The binder covers a patch of a YdcF family protein from Sulfobacillus harzensis where an exposed strand edge runs beside a helix. The strand offers backbone hydrogen bonds, and the helix a mix of nonpolar and charged side chains.

Target: MDMIVILGGADLRARTDFGAHLFHDNLKALVLISGTPQETSTMTRWLTAHGVPDSRQMREAQSYSTWDNARHVGVLLRTMAADTVAVVTSSWHAPRAHAMFARVLRGNEVRLRFCPVPSRTTPWIALLEVLKTTVWLVHRI

Starting design, a 63-residue minibinder: MKFKPPKKAGYYALKVDPKTFKPISENIPVKDPFEEIKDPENYVVFEVLENGQLIILSPPELN

All structures and effects on binding here are a model's predictions, not measurements. Mutations are always in the binder, and each mutant is made from, and compared with, the best design so far.

## Mutant 1

If we make L54→I/S58→D/L62→Y, do we lose affinity? No, we are predicted to gain it. Binder Y62 leaves target V75 for W67, R71 and V104, a site that suits a broad aromatic ring. Binder I54 keeps the backbone pairing with target Q57 and R59, and D58 stays marginal. The tyrosine is the likeliest contributor, though it is not tested alone. All three mutations carry forward.

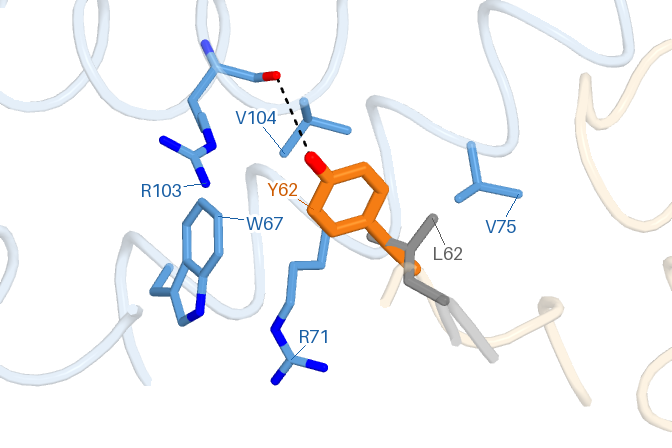
L62→Y by target W67, R71 and V104, with the old side chain gray, the new one orange and target residues blue. These views use one predicted model apiece and draw its polar contacts as dashes; the text goes by what most predictions agree on, which may be fewer bonds.

## Mutant 2

Could K2→E/L57→F/E61→F weaken the interaction with the target? Yes, it likely weakens it greatly. Binder position 2 loses its backbone bond to target M80, and position 57 its hydrogen bond to target Q62. Binder F61 trades a salt bridge with target R71 for packing on R71 and H72, which apparently cannot compensate.

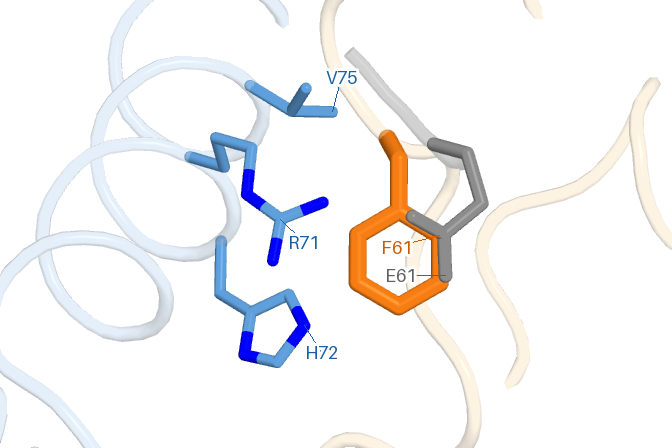
E61→F beside target R71 and H72.

## Mutant 3

Does I24→V/I54→L/Y62→L disrupt the binder's association with the target? Yes, severe disruption is predicted. Binder L62 reaches target V104 but not W67 or R71, and M1 loses target D2 and M3. Position 54 keeps its contacts, and position 24 still has no steady ones. Losing the ring may matter, but the contacts hardly explain so large a drop.

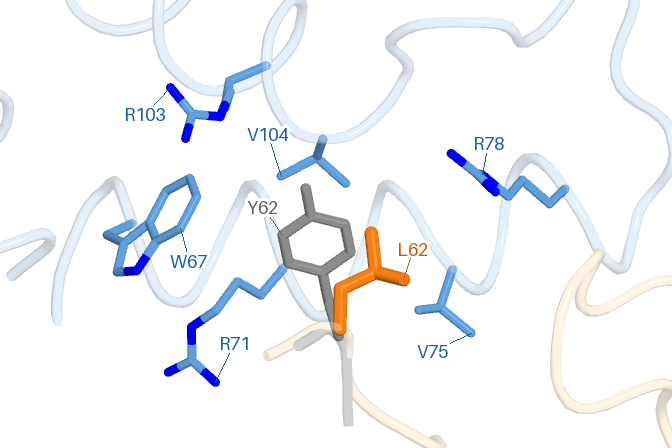
Y62→L near target W67, R71 and V104.

## Mutant 4

Does F3→M/F21→M improve binding to the target? No, modelled binding gets worse. Binder F3 lay against target L30, M58 and M80; the flexible methionine leaves L30 and M58 and shifts toward T79. Binder M21 keeps the old contacts with target V75, R78 and T79, so suspicion falls on position 3.

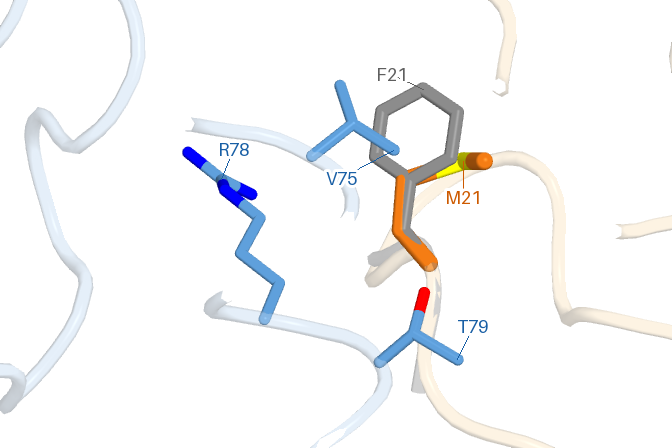
F21→M against target V75, R78 and T79.

## Mutant 5

Do we lose affinity with F21→I/G52→N/I55→E? Yes, predicted affinity falls sharply, and the binder docks differently. Binder I21 abandons the target helix around V75 for W124, L127 and L128. Binder N52 meets target H139, while E55 leaves target R59 for W67 and R140. These contacts belong to another pose and cannot show which mutation unsettled the first.

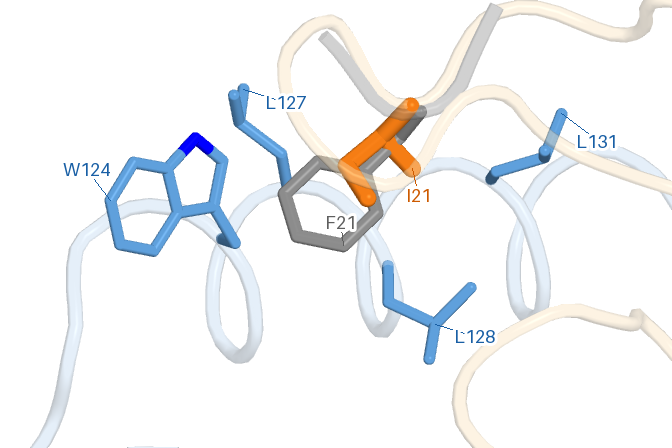
F21→I near target W124, L127 and L128, with the old binder laid onto the new pose.

## Mutant 6

Could F21→Y/E61→L weaken the interaction? Unlikely; it should stay similar. Binder Y21 preserves the ring's packing on target V75 and R78 and the backbone bonds to T79. Binder L61 gives up the salt bridge to target R71 and only grazes the surface, suggesting that this exposed ion pair is dispensable. Neither mutation is kept.

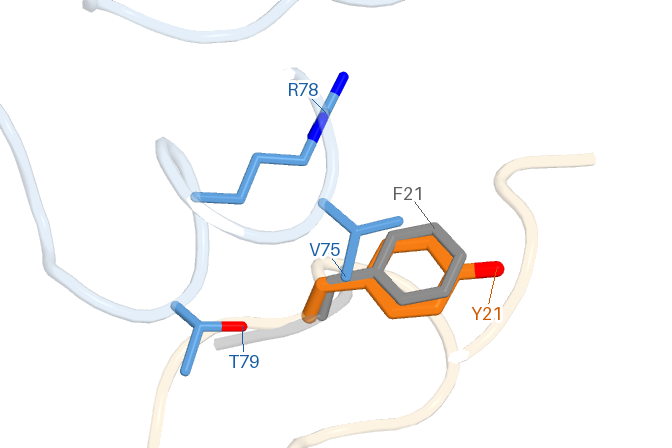
F21→Y against target V75, R78 and T79.

## Mutant 7

Does F3→Y/Q53→R/E61→R disrupt association? Yes, according to the prediction. The more polar binder Y3 keeps only its packing on target M80. Binder R53 exchanges hydrogen bonds to target T44 and Q57 for one to T48 and a salt bridge with D54. Binder R61 bonds to target H72 but brings positive charge close to R71. Lost packing and repulsion plausibly outweigh the gains.

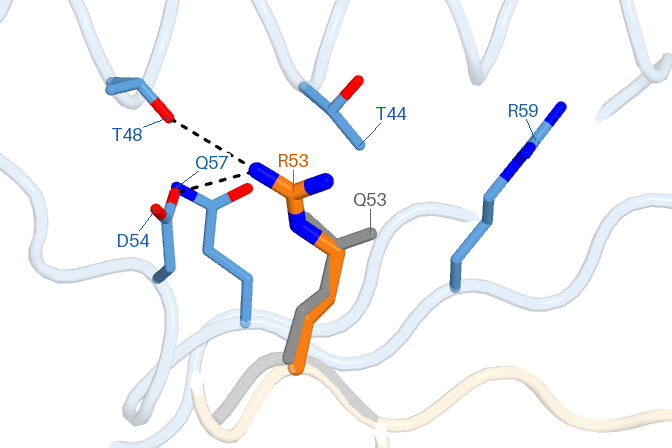
Q53→R among target T44, T48, D54 and Q57.

## Mutant 8

Does Q53→N/L57→S improve binding? No, it is expected to make binding much worse. The model cannot place this mutant with confidence, so its contacts are unknown. The shorter asparagine may fail to reach target T44 and Q57, and serine may unsettle the binder strand where it bonds to target Q62.

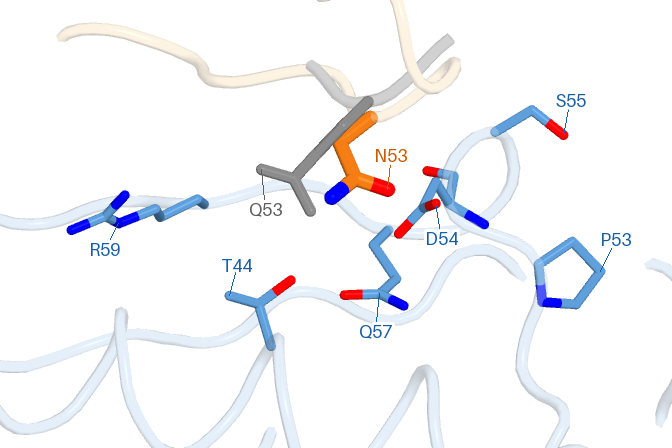
Q53→N near target T44, D54 and Q57, with the mutant laid onto the earlier design's pose.

## Mutant 9

If we make K2→E/I56→V/Y62→E, does affinity suffer? Yes, computed affinity falls. Binder E2 again lets go of target M80 and A81. The smaller binder V56 holds target M58 and L76 but loses E60, and binder E62 leaves the tyrosine's site for a salt bridge with target R78. Both mutants carrying E2 fare poorly, though neither isolates it.

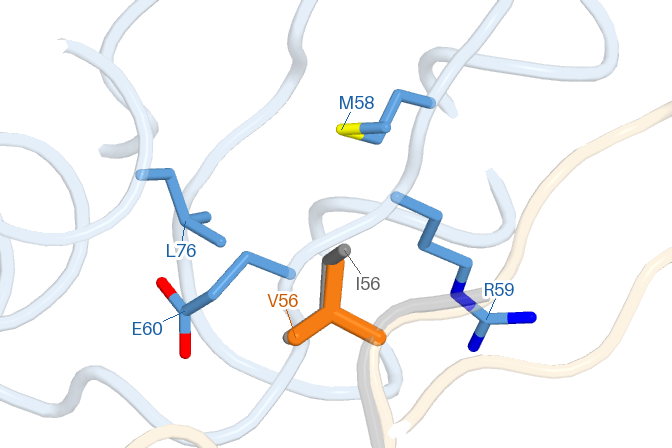
I56→V near target M58, E60 and L76.

## Mutant 10

Could P23→A/N51→R weaken the interaction? Unlikely; it should strengthen it. Unlike proline, alanine has a backbone NH to donate, and binder A23 now bonds to the backbone of target T79. Binder R51 adds a salt bridge to target D54, which the neutral asparagine merely touched. Nearby, binder T20 and Q53 gain backbone bonds to target R78 and D54, respectively. Either mutation could be responsible, and both carry forward.

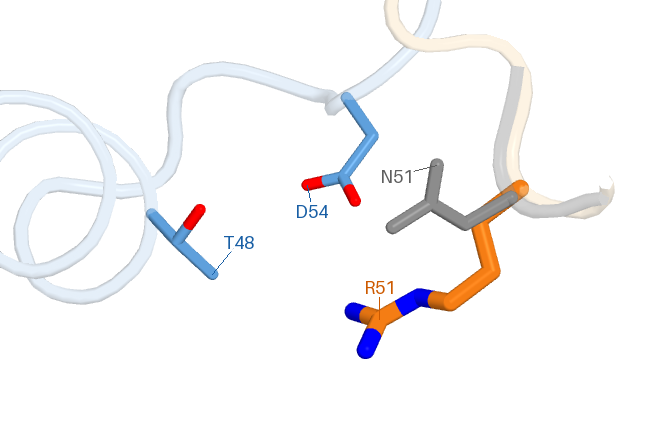
N51→R beside target D54.

## Mutant 11

Does K2→R/A23→I/P60→K disrupt association? Yes, the model predicts heavy disruption. Binder R2 keeps its charge and touches target A82, yet loses the backbone bond to M80. The bulkier binder I23 still rests on target T79, but without its backbone bond, and binder K60 drops proline's contact with target V75. Close fit in these loops seems to matter.

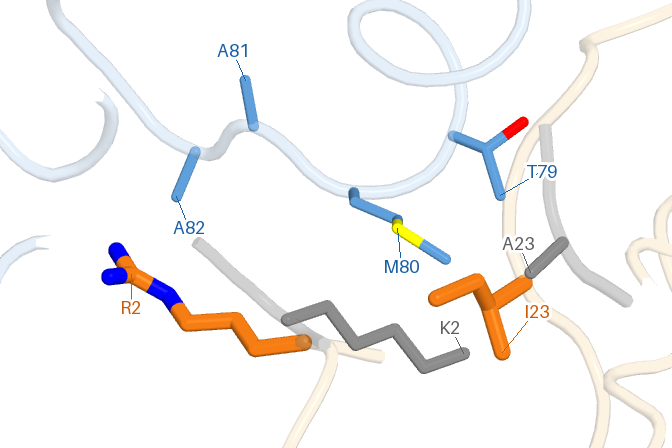
K2→R/A23→I by target T79, M80, A81 and A82.

## Mutant 12

Does V16→W/F21→H/I56→D improve binding? No, predicted binding is far worse, and the pose changes. Binder D56 loses both the pairing with target R59 and the packing on M58, E60 and L76. Binder W16 and H21 leave target T79 and settle around R71. A charge facing nonpolar M58 and L76 is a plausible cause, since burying it means stripping away its water.

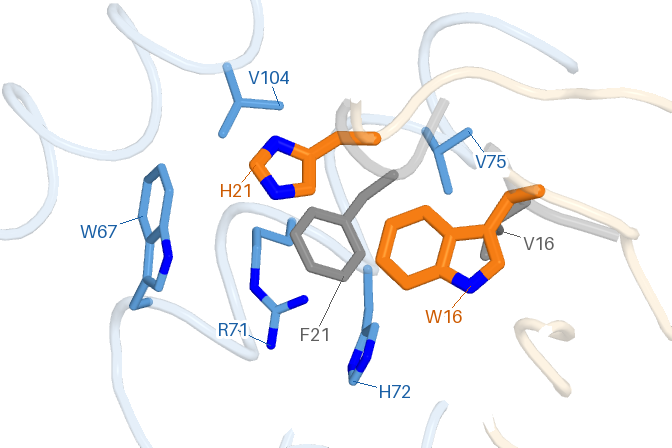
F21→H/V16→W near target W67, R71, H72 and V75, with the old binder laid onto the new pose.

## Mutant 13

Would R51→M/L57→N/P59→L cost us affinity? Yes, a great deal in the model, which also repositions the binder. Uncharged binder M51 cannot form the salt bridge with target D54 and lies on S55 instead. Binder positions 57 and 59 lose their hold around target Q62 and H72. With both ends of the binder's pairing strand altered, blame cannot be assigned.

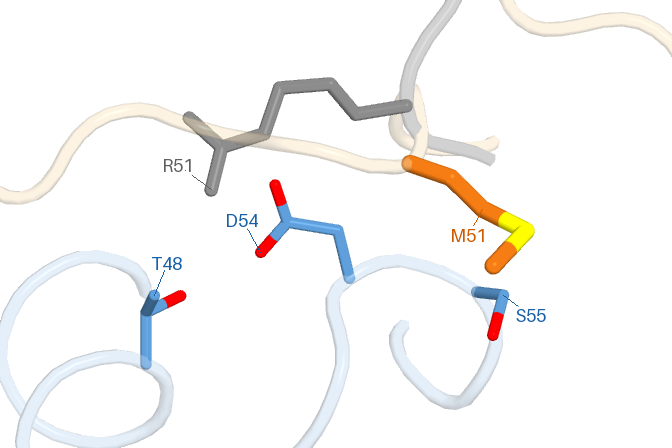
R51→M near target D54 and S55.

## Mutant 14

Could F21→V/I54→P/I56→E weaken the interaction? Yes, it likely weakens it drastically. The pose shifts, binder V21 touches only target R71, and positions 54 and 56 lose all steady contact. Proline lacks the NH used in strand pairing, and glutamate again presents a charge to a nonpolar patch; either could undo the pairing.

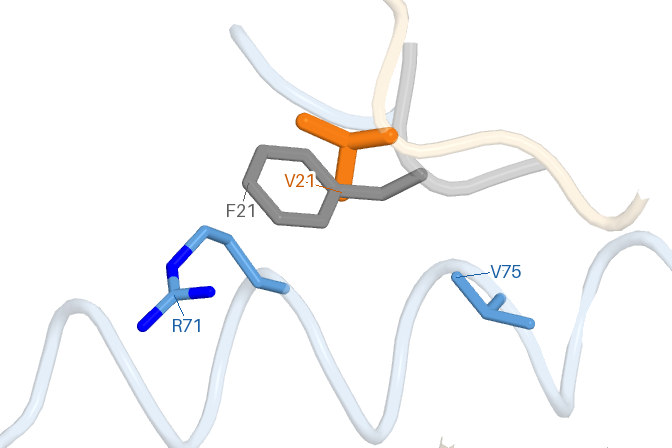
F21→V near target R71 and V75, with the old binder laid onto the new pose.

## Mutant 15

Does F3→L/K22→L/I54→M disrupt association? Yes, association is predicted to suffer. Binder L3 only brushes target M80, where phenylalanine also reached L30 and M58. Binder L22 forfeits a salt bridge with target E109. Binder M54 keeps its pairing and packing, so the other two mutations are likelier causes.

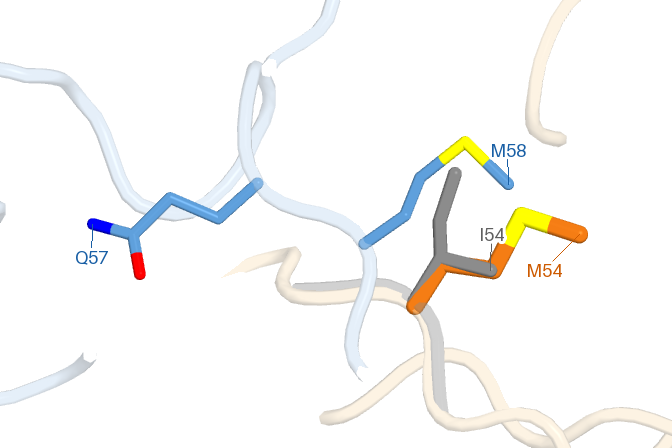
I54→M beside target Q57 and M58.

## Mutant 16

Does F34→D/I56→F/P59→I improve binding? Yes, the model expects it to. Binder F56 keeps the backbone bond to target R59 and the packing on M58 and L76, trading E60 for nonpolar L32. Binder I59 gives up target Q62 but spreads across H72, V75 and L76. Position 34 makes no steady contact either way. Fuller nonpolar packing probably explains the gain, and all three mutations carry forward.

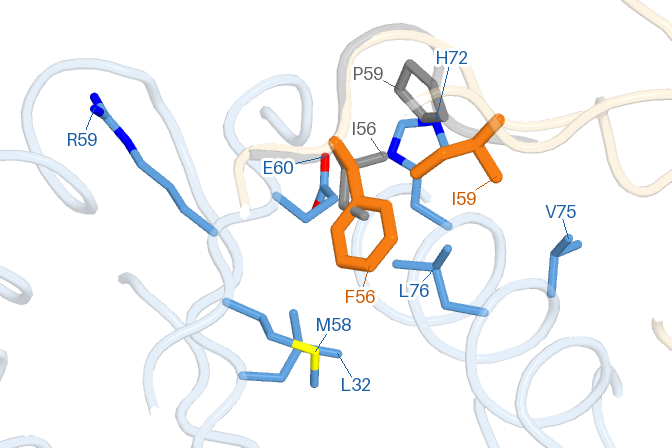
I56→F/P59→I among target L32, M58, H72, V75 and L76.

## Mutant 17

If we make F56→I/Y62→E, do we lose affinity? No, predicted affinity is roughly kept. Binder I56 loses target L32 and M58 but packs on R59, E60 and L76. Binder E62 swaps the tyrosine's packing for a salt bridge with target R78. Neither ring appears essential in this setting, but the mutations bring no clear gain and are not kept.

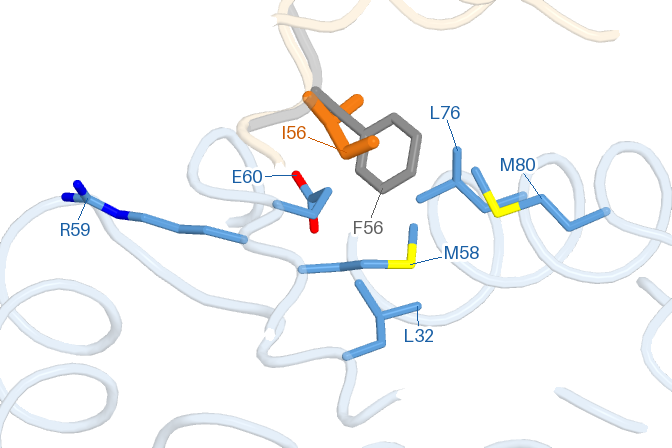
F56→I near target L32, M58, R59, E60 and L76.

## What the target wants

The best design overall is mutant 16, which carries P23→A/F34→D/N51→R/L54→I/I56→F/S58→D/P59→I/L62→Y. Its interface is confidently modelled, and it is predicted to bind far better than the starting design.

Final design: MKFKPPKKAGYYALKVDPKTFKAISENIPVKDPDEEIKDPENYVVFEVLERGQIIFLDIPEYN

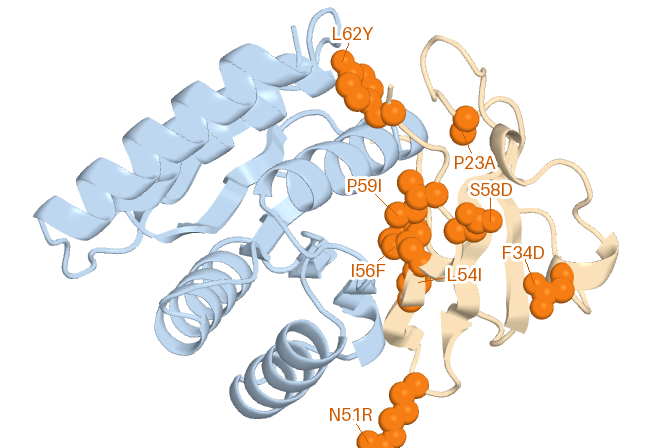
The whole final complex, with the target pale blue, the binder pale orange and the side chains that differ from the start as orange spheres.

Because mutations came in groups, these preferences are inferences. The predictions favor a binder strand paired with target Q57 and R59, with isoleucine at binder position 54 and a large nonpolar residue, phenylalanine or isoleucine, at 56 facing target L76. Around it, they favor binder R51 near target D54, Q53 reaching target T44 and Q57, and L57 with its backbone bond to target Q62.

Along the target helix, they favor phenylalanine or tyrosine at binder position 21 against V75 and R78, a small alanine at 23 bonding to T79, and isoleucine at 59 over H72, V75 and L76. Binder K2 and F3 hold the backbone of target M80, with the ring packed toward L30. Tyrosine suits binder position 62, although glutamate can be tolerated, and the salt bridge from 61 looks optional.

The predictions argue against proline or acidic residues within the pairing strand at binder positions 54 to 56, small polar residues at 57, replacing K2 or F3, and positive charge beside target R71.